Designing a minibinder against a gammaproteobacterial cytochrome c

The starting design is a 77-residue minibinder that lays a helix and a four-stranded sheet against a largely helical face of its target, cytochrome c from Gammaproteobacteria. All structures and binding outcomes here are computer predictions, not measurements.

Target sequence: MRHDNNAKLAGKTLAAIALMATLSACGGGGDGGGNTVVNQLPVAFDAIKVALINKASDPYWSATWNNPQTDRDFRELEHLAYQVQLGGELLQVPGTGQADAELAADPRWLELAEQLSQDGARAVNAVRSRNTDLMQRAGGQLIETCETCHREFAPQLPTLDQLSNATPAPGVSL

Starting design: MIEIVKEFYEKYPDKIDDGITPETILKVLKNAKEFSVEEFPNGSLKIEVEMPSGTEVRIYLAARKGSKAKYITEYPQ

The predicted pose of the binder on its target:
């Protein structure tokens, strides 16, 4: 796959390895002729997670609890579900964050990102059916994917049990 | 706020999942820097918490028999 570019780099440090020529040719302008093009998103994965995935998944999940009724309600839910799908696809291409390229090469990360994309697609279909139970089930499956990814790739984040044992903050009264 | 969580678990006692009990939630709220509880028309609750450490938590309690309580922990960045 990377054979031609590797041959050009064989006399140097083999630092790892460029993706290849199966990339889209549609954006050919400005590449300087003959260089291998590496696909990279112009934003960090953290931005995609915050601004796109979280921005859609939380309101999708919550909105199914508002008893959607109008064509506009279902259209808005469908758009949110598409955003989750898009987010799952985007997490499969390296972002600009320091660890993003490593994550995008990790088979488990890719599996969970693809699962998130499938969760979004499932939610789109559920919304189109206007079946509130299917929509809420799709939302539950999508949140489970979020939980799984955070547990495996952010294990330093505390559990609820750990947080329940923390020292109370000053001035908070229940 | 505390009463609404207790009332939810009275309606949906099967919501308990591996330590996600009303007692655990209330202890987390007691330790929080800030929190909010939003009740939805179908009876579901969304609980958002910021801990003194900066950790953010969202807890989802779906008003649906047989569903598990779910939560997401993250740092704001």
């Amino acid at each position: 796959m990377r054979h031609d570019n590797n041959a050009k780099l064989a006399g140097k440090t083999l630092a790892a390895i460029a993706l290849m020529a199966t990339l889209s040719a549609c954006g050919g302008g400005g590449d300087g002729g003959g260089n291998t093009v590496v696909n990279q998103l112009p934003v960090a994965f953290d931005a995609i997670k915050v601004a796109l995935i979280n921005k859609a998944s939380d309101p999708y999940w919550s909105a199914t609890w508002n008893n959607p009724q109008t064509d506009r309600d279902f259209r808005e839910l469908e758009h949110l579900a598409y955003q989750v799908q898009l987010g799952g696809e985007l997490l499969q291409v390296p972002g600009t964050g320091q660890a993003d390229a490593e994550l995008a090469a990790d088979p488990r990360w890719l599996e969970l990102a693809e699962q998130l994309s499938q969760d979004g697609a499932r939610a789109v279909n559920a919304v189109r059916s206007r079946n509130t139970d299917l929509m809420q089930r799709a939302g539950g499956q999508l949140i489970e994917t979020c939980e799984t990814c955070h547990r495996e790739f952010a294990p330093q984040l505390p559990t609820l049990d750990q947080l329940s044992n923390a020292t109370p903050a000053p001035g908070v009264s229940l | 706020m505390i009463e609404i969580v207790k009332e939810f678990y009275e309606k949906y006692p099967d919501k308990i999942d591996d330590g996600i009990t009303p007692e655990t939630i209330l202890k987390v709220l007691k330790n929080a820097k800030e929190f909010s509880v939003e009740e939805f028309p179908n009876g579901s609750l969304k609980i958002e918490v910021e801990m003194p450490s900066g950790t953010e938590v969202r807890i989802y309690l779906a008003a649906r028999k047989g569903s598990k309580a779910k939560y997401i922990t993250e740092y704001p960045q």

On the binder's helical side, I20, T24 and V28 gather around target L160, while N31 hydrogen-bonds to the target backbone nearby. From the sheet and its loops, binder F40, N42, S44, Y60 and A62 meet target W65, and binder K46 and R58 form salt bridges with target D58. The binder's last strand runs past target I143 and E147 and along the target loop from L157 to T159.

1. Problem: Is predicted binding to the target diminished in the V28->A + P41->K design? Solution: No, it is undiminished, but no better, so the starting design remains the running best. In the binder's third helix, V28 rests against target L160, L163 and S164, which the shorter alanine only grazes, and binder T24 also loses touch with L160. In a binder loop, K41 keeps proline's contact with target N66 and adds a backbone hydrogen bond to it, while binder T73 gains one to target H150. Gains and losses may cancel, or each may matter little.

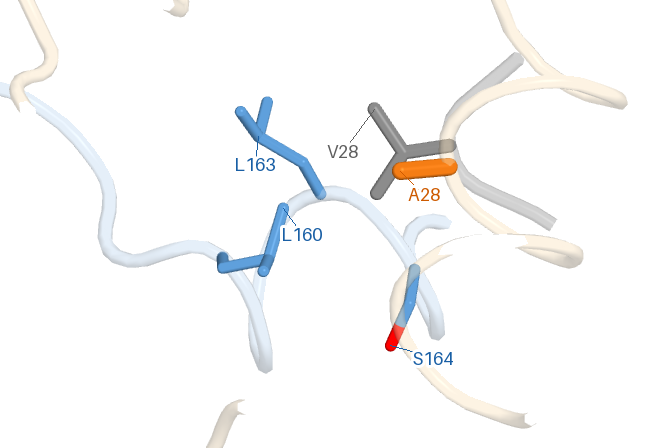
Binder V28->A beside target L160, L163 and S164, with the old side chain gray, the new one orange and the target's residues blue. The close-ups each come from a single predicted structure, whose polar contacts are dashed; some don't hold up in repeat predictions, and the text doesn't count them.

2. Problem: Does K27->L + N31->M make the modelled binder–target association less stable? Solution: Yes, it is predicted to be far less stable, and the changes are dropped. In the running best's third helix, K27 lies against target S164, and N31 hydrogen-bonds to the backbone of target L163, S164 and A166. The new design cannot be placed reliably on the target, so its contacts are unknown. Methionine lacks the amide that makes those bonds, a plausible cause, although the change at 27 may share the blame.

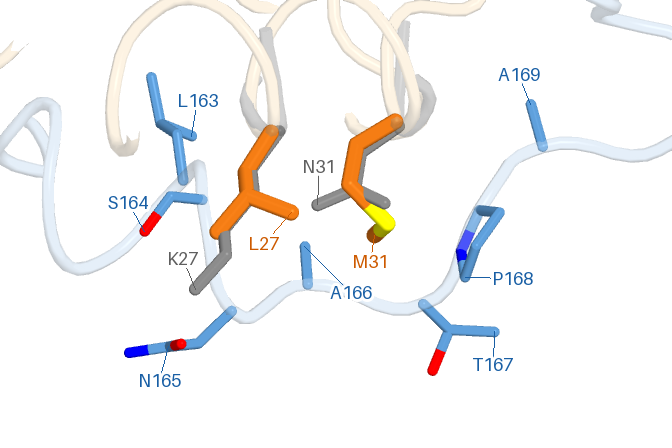
Binder K27->L + N31->M, laid onto the earlier design's pose, beside target L163 through A169.

3. Problem: Is predicted binding gained or reduced with K70->M? Solution: Neither; it is essentially unchanged, and lysine stays. On the binder's fourth strand, K70 touches target G140, I143 and E147 and forms a salt bridge with E144. Methionine sits against target I143 and E144 without the charge pair, and binder I72 loses contact with target C146 and E147. A long nonpolar side chain seems to serve about as well here, suggesting that this salt bridge is dispensable.

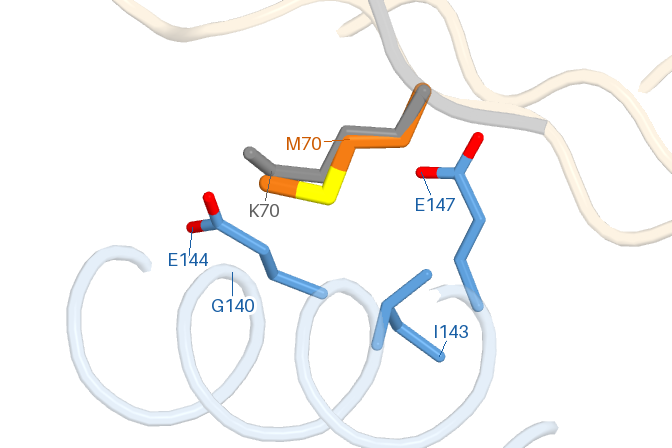
Binder K70->M with target G140, I143, E144 and E147.

4. Problem: In deciding which designs to keep, should we expect Y60->L to bind the target worse than the running best? Solution: No, it is predicted to bind about the same, and the running best stands. Binder Y60, on the third strand, nestles against target W61, W65 and I143 and hydrogen-bonds to D58. Leucine keeps the hydrophobic contacts but has no hydroxyl for the bond, and some packing by binder I72 and T73 also goes. Covering the nonpolar patch appears to matter more than the hydrogen bond.

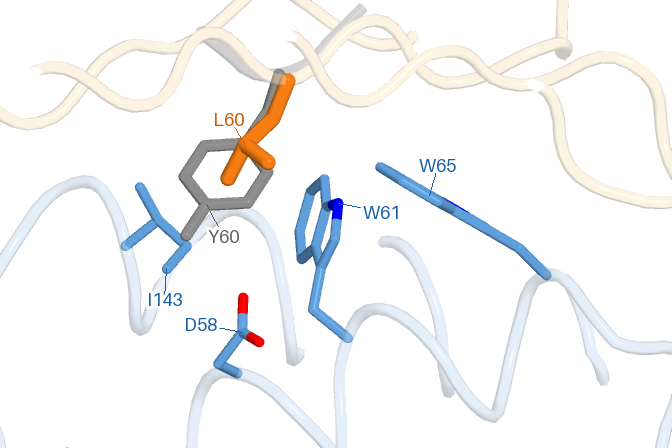
Binder Y60->L with target D58, W61, W65 and I143.

5. Problem: Tell me plainly whether A62->L + Y75->N helps or harms predicted binding. Solution: Neither, really, so the pair is not carried forward. Both positions lie in binder loops. Leucine at 62 meets target W65 as alanine does, and asparagine at 75 meets target L157 as tyrosine does, while binder I72 slips away from target E147. One side chain grows and the other shrinks without changing partners, which suggests some tolerance for size at both sites.

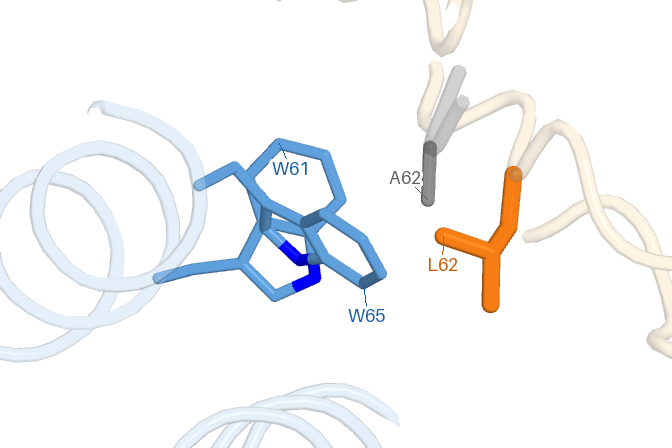
Binder A62->L near target W61 and W65.

6. Problem: Is computed binding diminished in the T24->N design? Solution: Yes, diminished, and threonine stays. In the binder's third helix, T24 leans on target L160, whereas asparagine hydrogen-bonds to target D161 and S164. Binder T73 gains a backbone bond to target H150, but binder N31 loses its bonds to the backbone of target S164 and A166, and binder K70 leaves target G140. The new polar contacts may come at the price of how the helix sits, so a new hydrogen bond is best judged along with its surroundings.

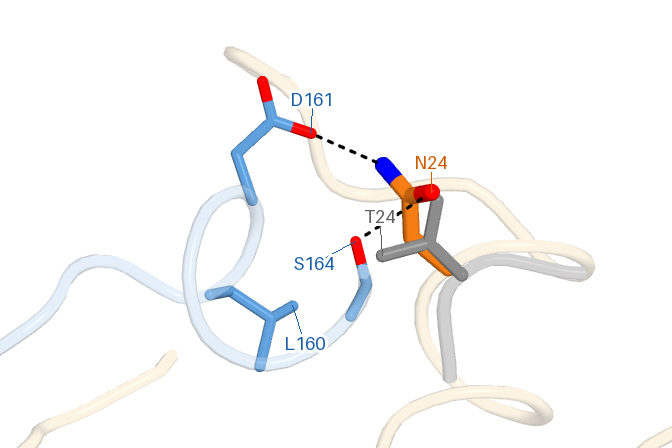
Binder T24->N with target L160, D161 and S164.

7. Problem: Does K33->Y + I72->L make the predicted association less stable? Solution: No, modelled stability is about the same, and neither change is kept. On the binder's first strand, K33 hardly reaches target A169 and V172, while tyrosine settles against V172. On the fourth strand, leucine at 72 retains target C146 and E147 but gives up I143. Binder I2 and N31 also lose packing against target L174 and A166, respectively. This looks like an even exchange of contacts.

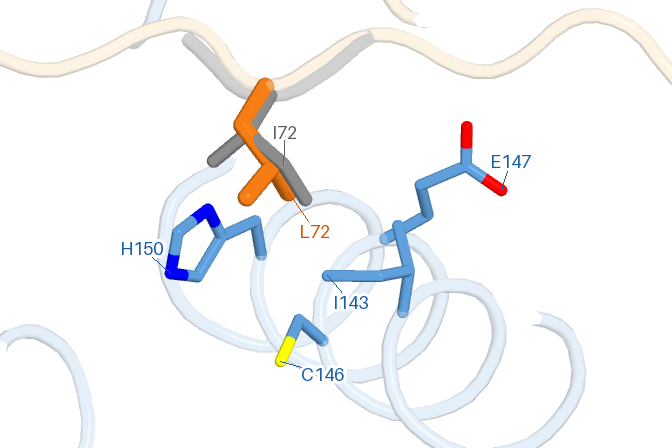
Binder I72->L with target I143, C146, E147 and H150.

8. Problem: Is modelled binding gained or reduced with K30->Y + R64->L? Solution: Neither; it is about unchanged, and the starting design is still the running best. In the binder's third helix, position 30 swaps contact with target L174 for V172. In a binder loop, R64 holds its positive charge close to target R137, and leucine removes that pairing and touches target Q136. Any relief from repulsion is apparently small, or offset as binder I2 and N31 lose target L174 and P168.

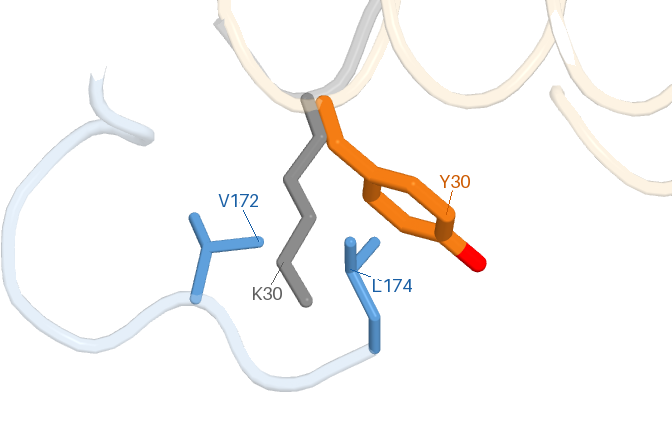
Binder K30->Y near target V172 and L174.

9. Problem: As we choose what to keep, is R58->K + R64->K expected to bind worse than the running best? Solution: No, it is predicted to bind far better, and it becomes the running best. On the binder's third strand, lysine at 58 gives up arginine's salt bridge with target D58, and binder K46 now presses against that aspartate. In the loop, binder K64 lies against target W65 and forms a salt bridge with D133, though it is still near R137. Elsewhere, binder T24 gains a hydrogen bond to target D161 and binder F40 reaches target W61, while contacts with target L174 and the bond from binder N31 to target A166 are lost. Lysine's hydrocarbon stem and charged tip plausibly suit a site offering both a ring and an acid, but neither change can be credited alone.

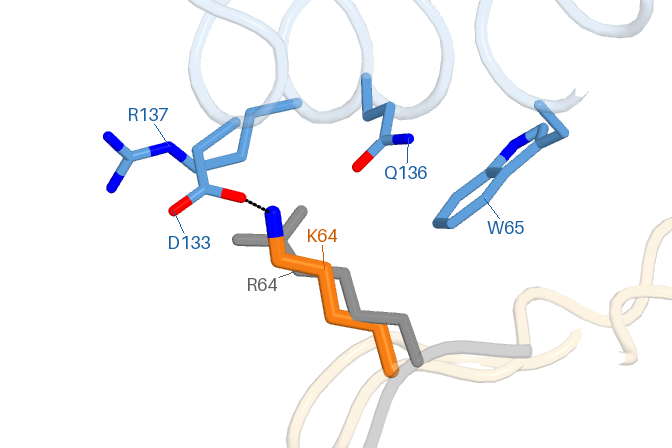
Binder R64->K with target W65, D133, Q136 and R137.

10. Problem: Put plainly, does S67->F help or harm predicted binding? Solution: It helps, and F67 joins K58 and K64 in the running best. Serine in this binder loop has no lasting contact with the target. Phenylalanine reaches target W65, Q136 and R137, and its broad ring probably suits both the tryptophan and the hydrocarbon stems of the two polar residues. Binder K64 also gains a hydrogen bond to target Q136, and binder K70 re-forms its salt bridge with target E144.

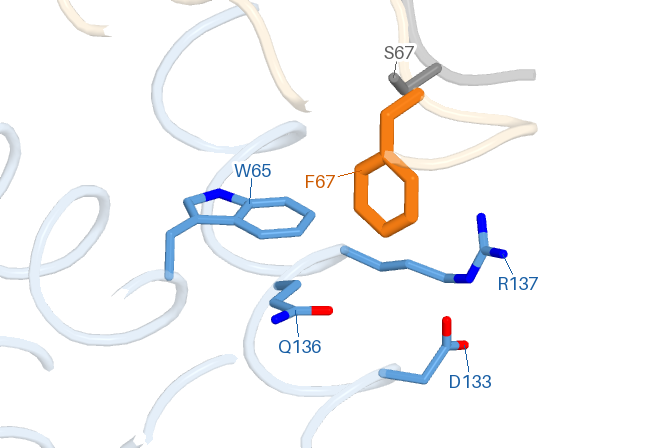
Binder S67->F with target W65, D133, Q136 and R137.

11. Problem: Is predicted binding diminished in the F40->L + Y75->Q design? Solution: Yes, diminished, so the pair is set aside. Binder F40, on the first strand, spans target W61, S62, W65 and N66, and leucine no longer reaches N66. Glutamine at loop position 75 keeps the contact with target L157, but binder T24 loses its hydrogen bond to target D161. Since design 5 tolerates an amide at 75, losing the ring at 40 is the likelier cause, though this is not isolated.

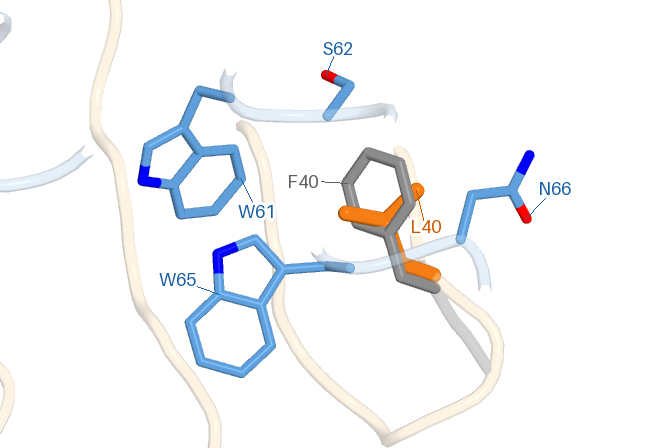
Binder F40->L with target W61, S62, W65 and N66.

12. Problem: Does Y60->L + L61->I make the computed association less stable? Solution: No, predicted stability is about the same, and the running best is unchanged. On the binder's third strand, leucine at 60 again forgoes the hydrogen bond to target D58 while covering W61 and I143. Binder position 61 only brushes target W61 with either side chain. Together with design 4, this suggests that position 60 can do without a ring or a hydroxyl.

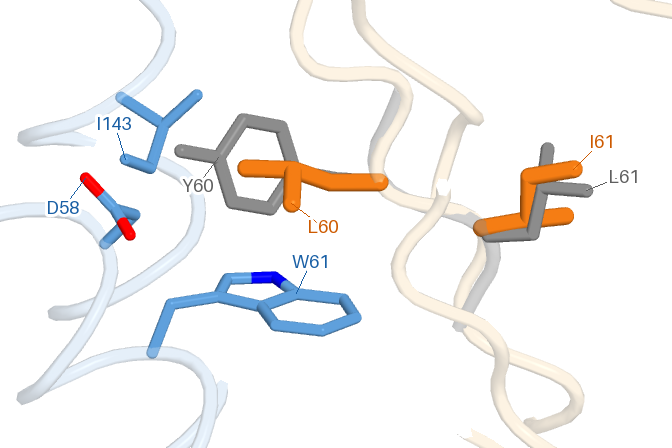
Binder Y60->L + L61->I with target D58, W61 and I143.

13. Problem: Is predicted binding gained or reduced with F40->Q + V57->Y? Solution: Reduced, and neither change is carried forward. Glutamine at binder position 40 keeps target S62 and W65 but loses W61 and N66. On the third strand, binder V57 scarcely meets target L160 and L163, whereas tyrosine lies against T159 and L160 and hydrogen-bonds to the backbone of P158. Despite some new contacts elsewhere, binder I20, T24 and V28 lose their links to target L160, D161 and L163, respectively. Poorer coverage of the tryptophans, crowding by the tyrosine, or both could be responsible.

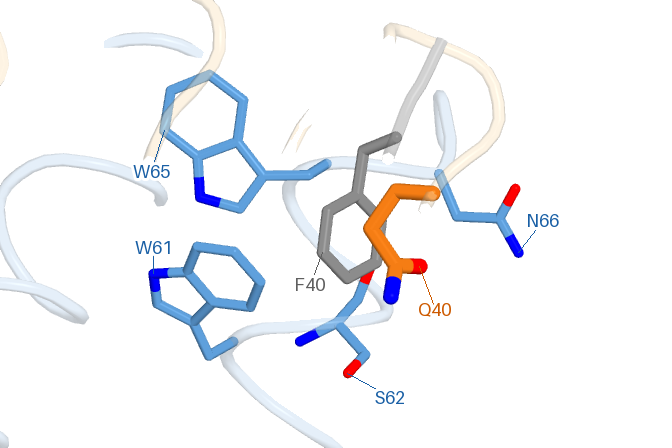
Binder F40->Q with target W61, S62, W65 and N66.

14. Problem: When weighing which design to keep, should we expect F67->G to bind worse than the running best? Solution: Yes, it is predicted to bind far worse, so F67 stays. Glycine leaves this binder loop position without a stable contact, forfeiting target W65, Q136 and R137. As a single change, it supports the reading that the ring's packing matters. Glycine may also make the loop floppier, which the contacts cannot show.

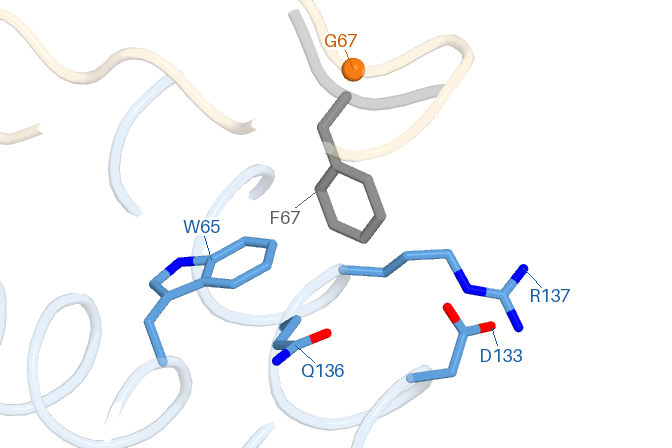
Binder F67->G with target W65, D133, Q136 and R137.

15. Problem: Tell me plainly whether S44->Y helps or harms modelled binding. Solution: It harms it, and serine is retained. On the binder's second strand, S44 touches target W65, and tyrosine extends to W61 and S62 as well. Binder F67 and K70 also gain target W61, and binder N42 hydrogen-bonds to target N67. However, binder F40 loses both tryptophans, and binder T24 loses its bond to target D161. The added ring seems to take space that F40 uses better.

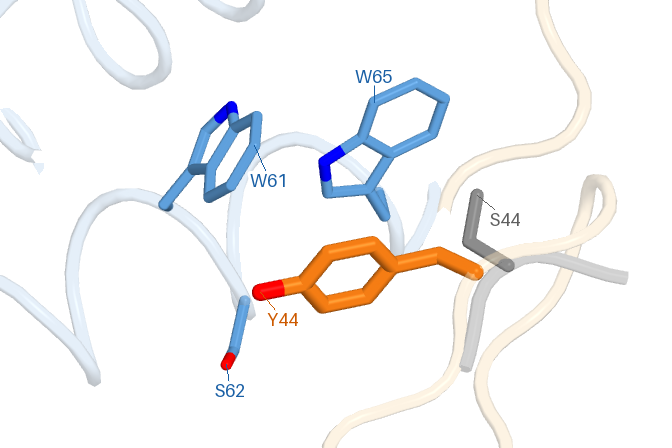
Binder S44->Y with target W61, S62 and W65.

The best overall is design 10, which carries R58->K + R64->K + S67->F. It is predicted to bind far better than the starting design, and its interface is modelled with confidence.

Final design: MIEIVKEFYEKYPDKIDDGITPETILKVLKNAKEFSVEEFPNGSLKIEVEMPSGTEVKIYLAAKKGFKAKYITEYPQ

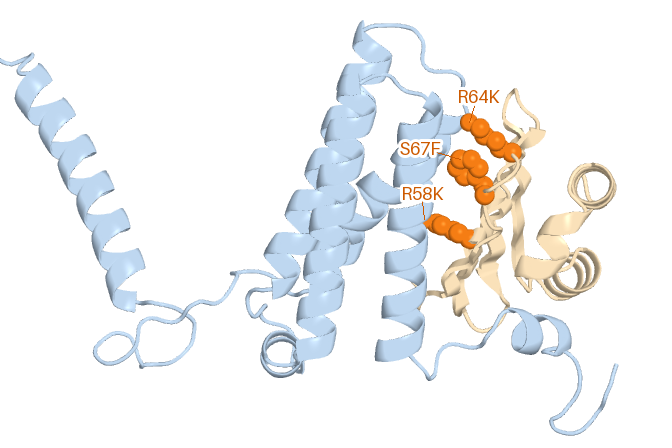
The whole final complex, with the target pale blue, the binder pale orange and the side chains that differ from the start as orange spheres.

The predictions favor a binder that surrounds target W61 and W65 with well-fitted nonpolar surface. That means aromatic rings at binder positions 40 and 67, with the evidence clearest for 67, a small residue at 44, and tyrosine or leucine at 60. They also favor lysines at binder 58 and 64 as a pair, facing target D58 and D133. Around target L160 to S164, they favor keeping binder T24, along with K27 and N31, whose amide bonds to the target backbone. Binder Y71 and T73 also bond to the target backbone, though their importance is untested, while positions 28, 62, 70 and 72 appear tolerant of the replacements tried.

The predictions argue against glycine at binder 67, tyrosine at 44, asparagine at 24, hydrophobic replacements at 27 and 31 together, and probably any loss of the ring at 40. On this target, added bulk appears to pay where it reaches new surface while leaving the neighboring contacts in place.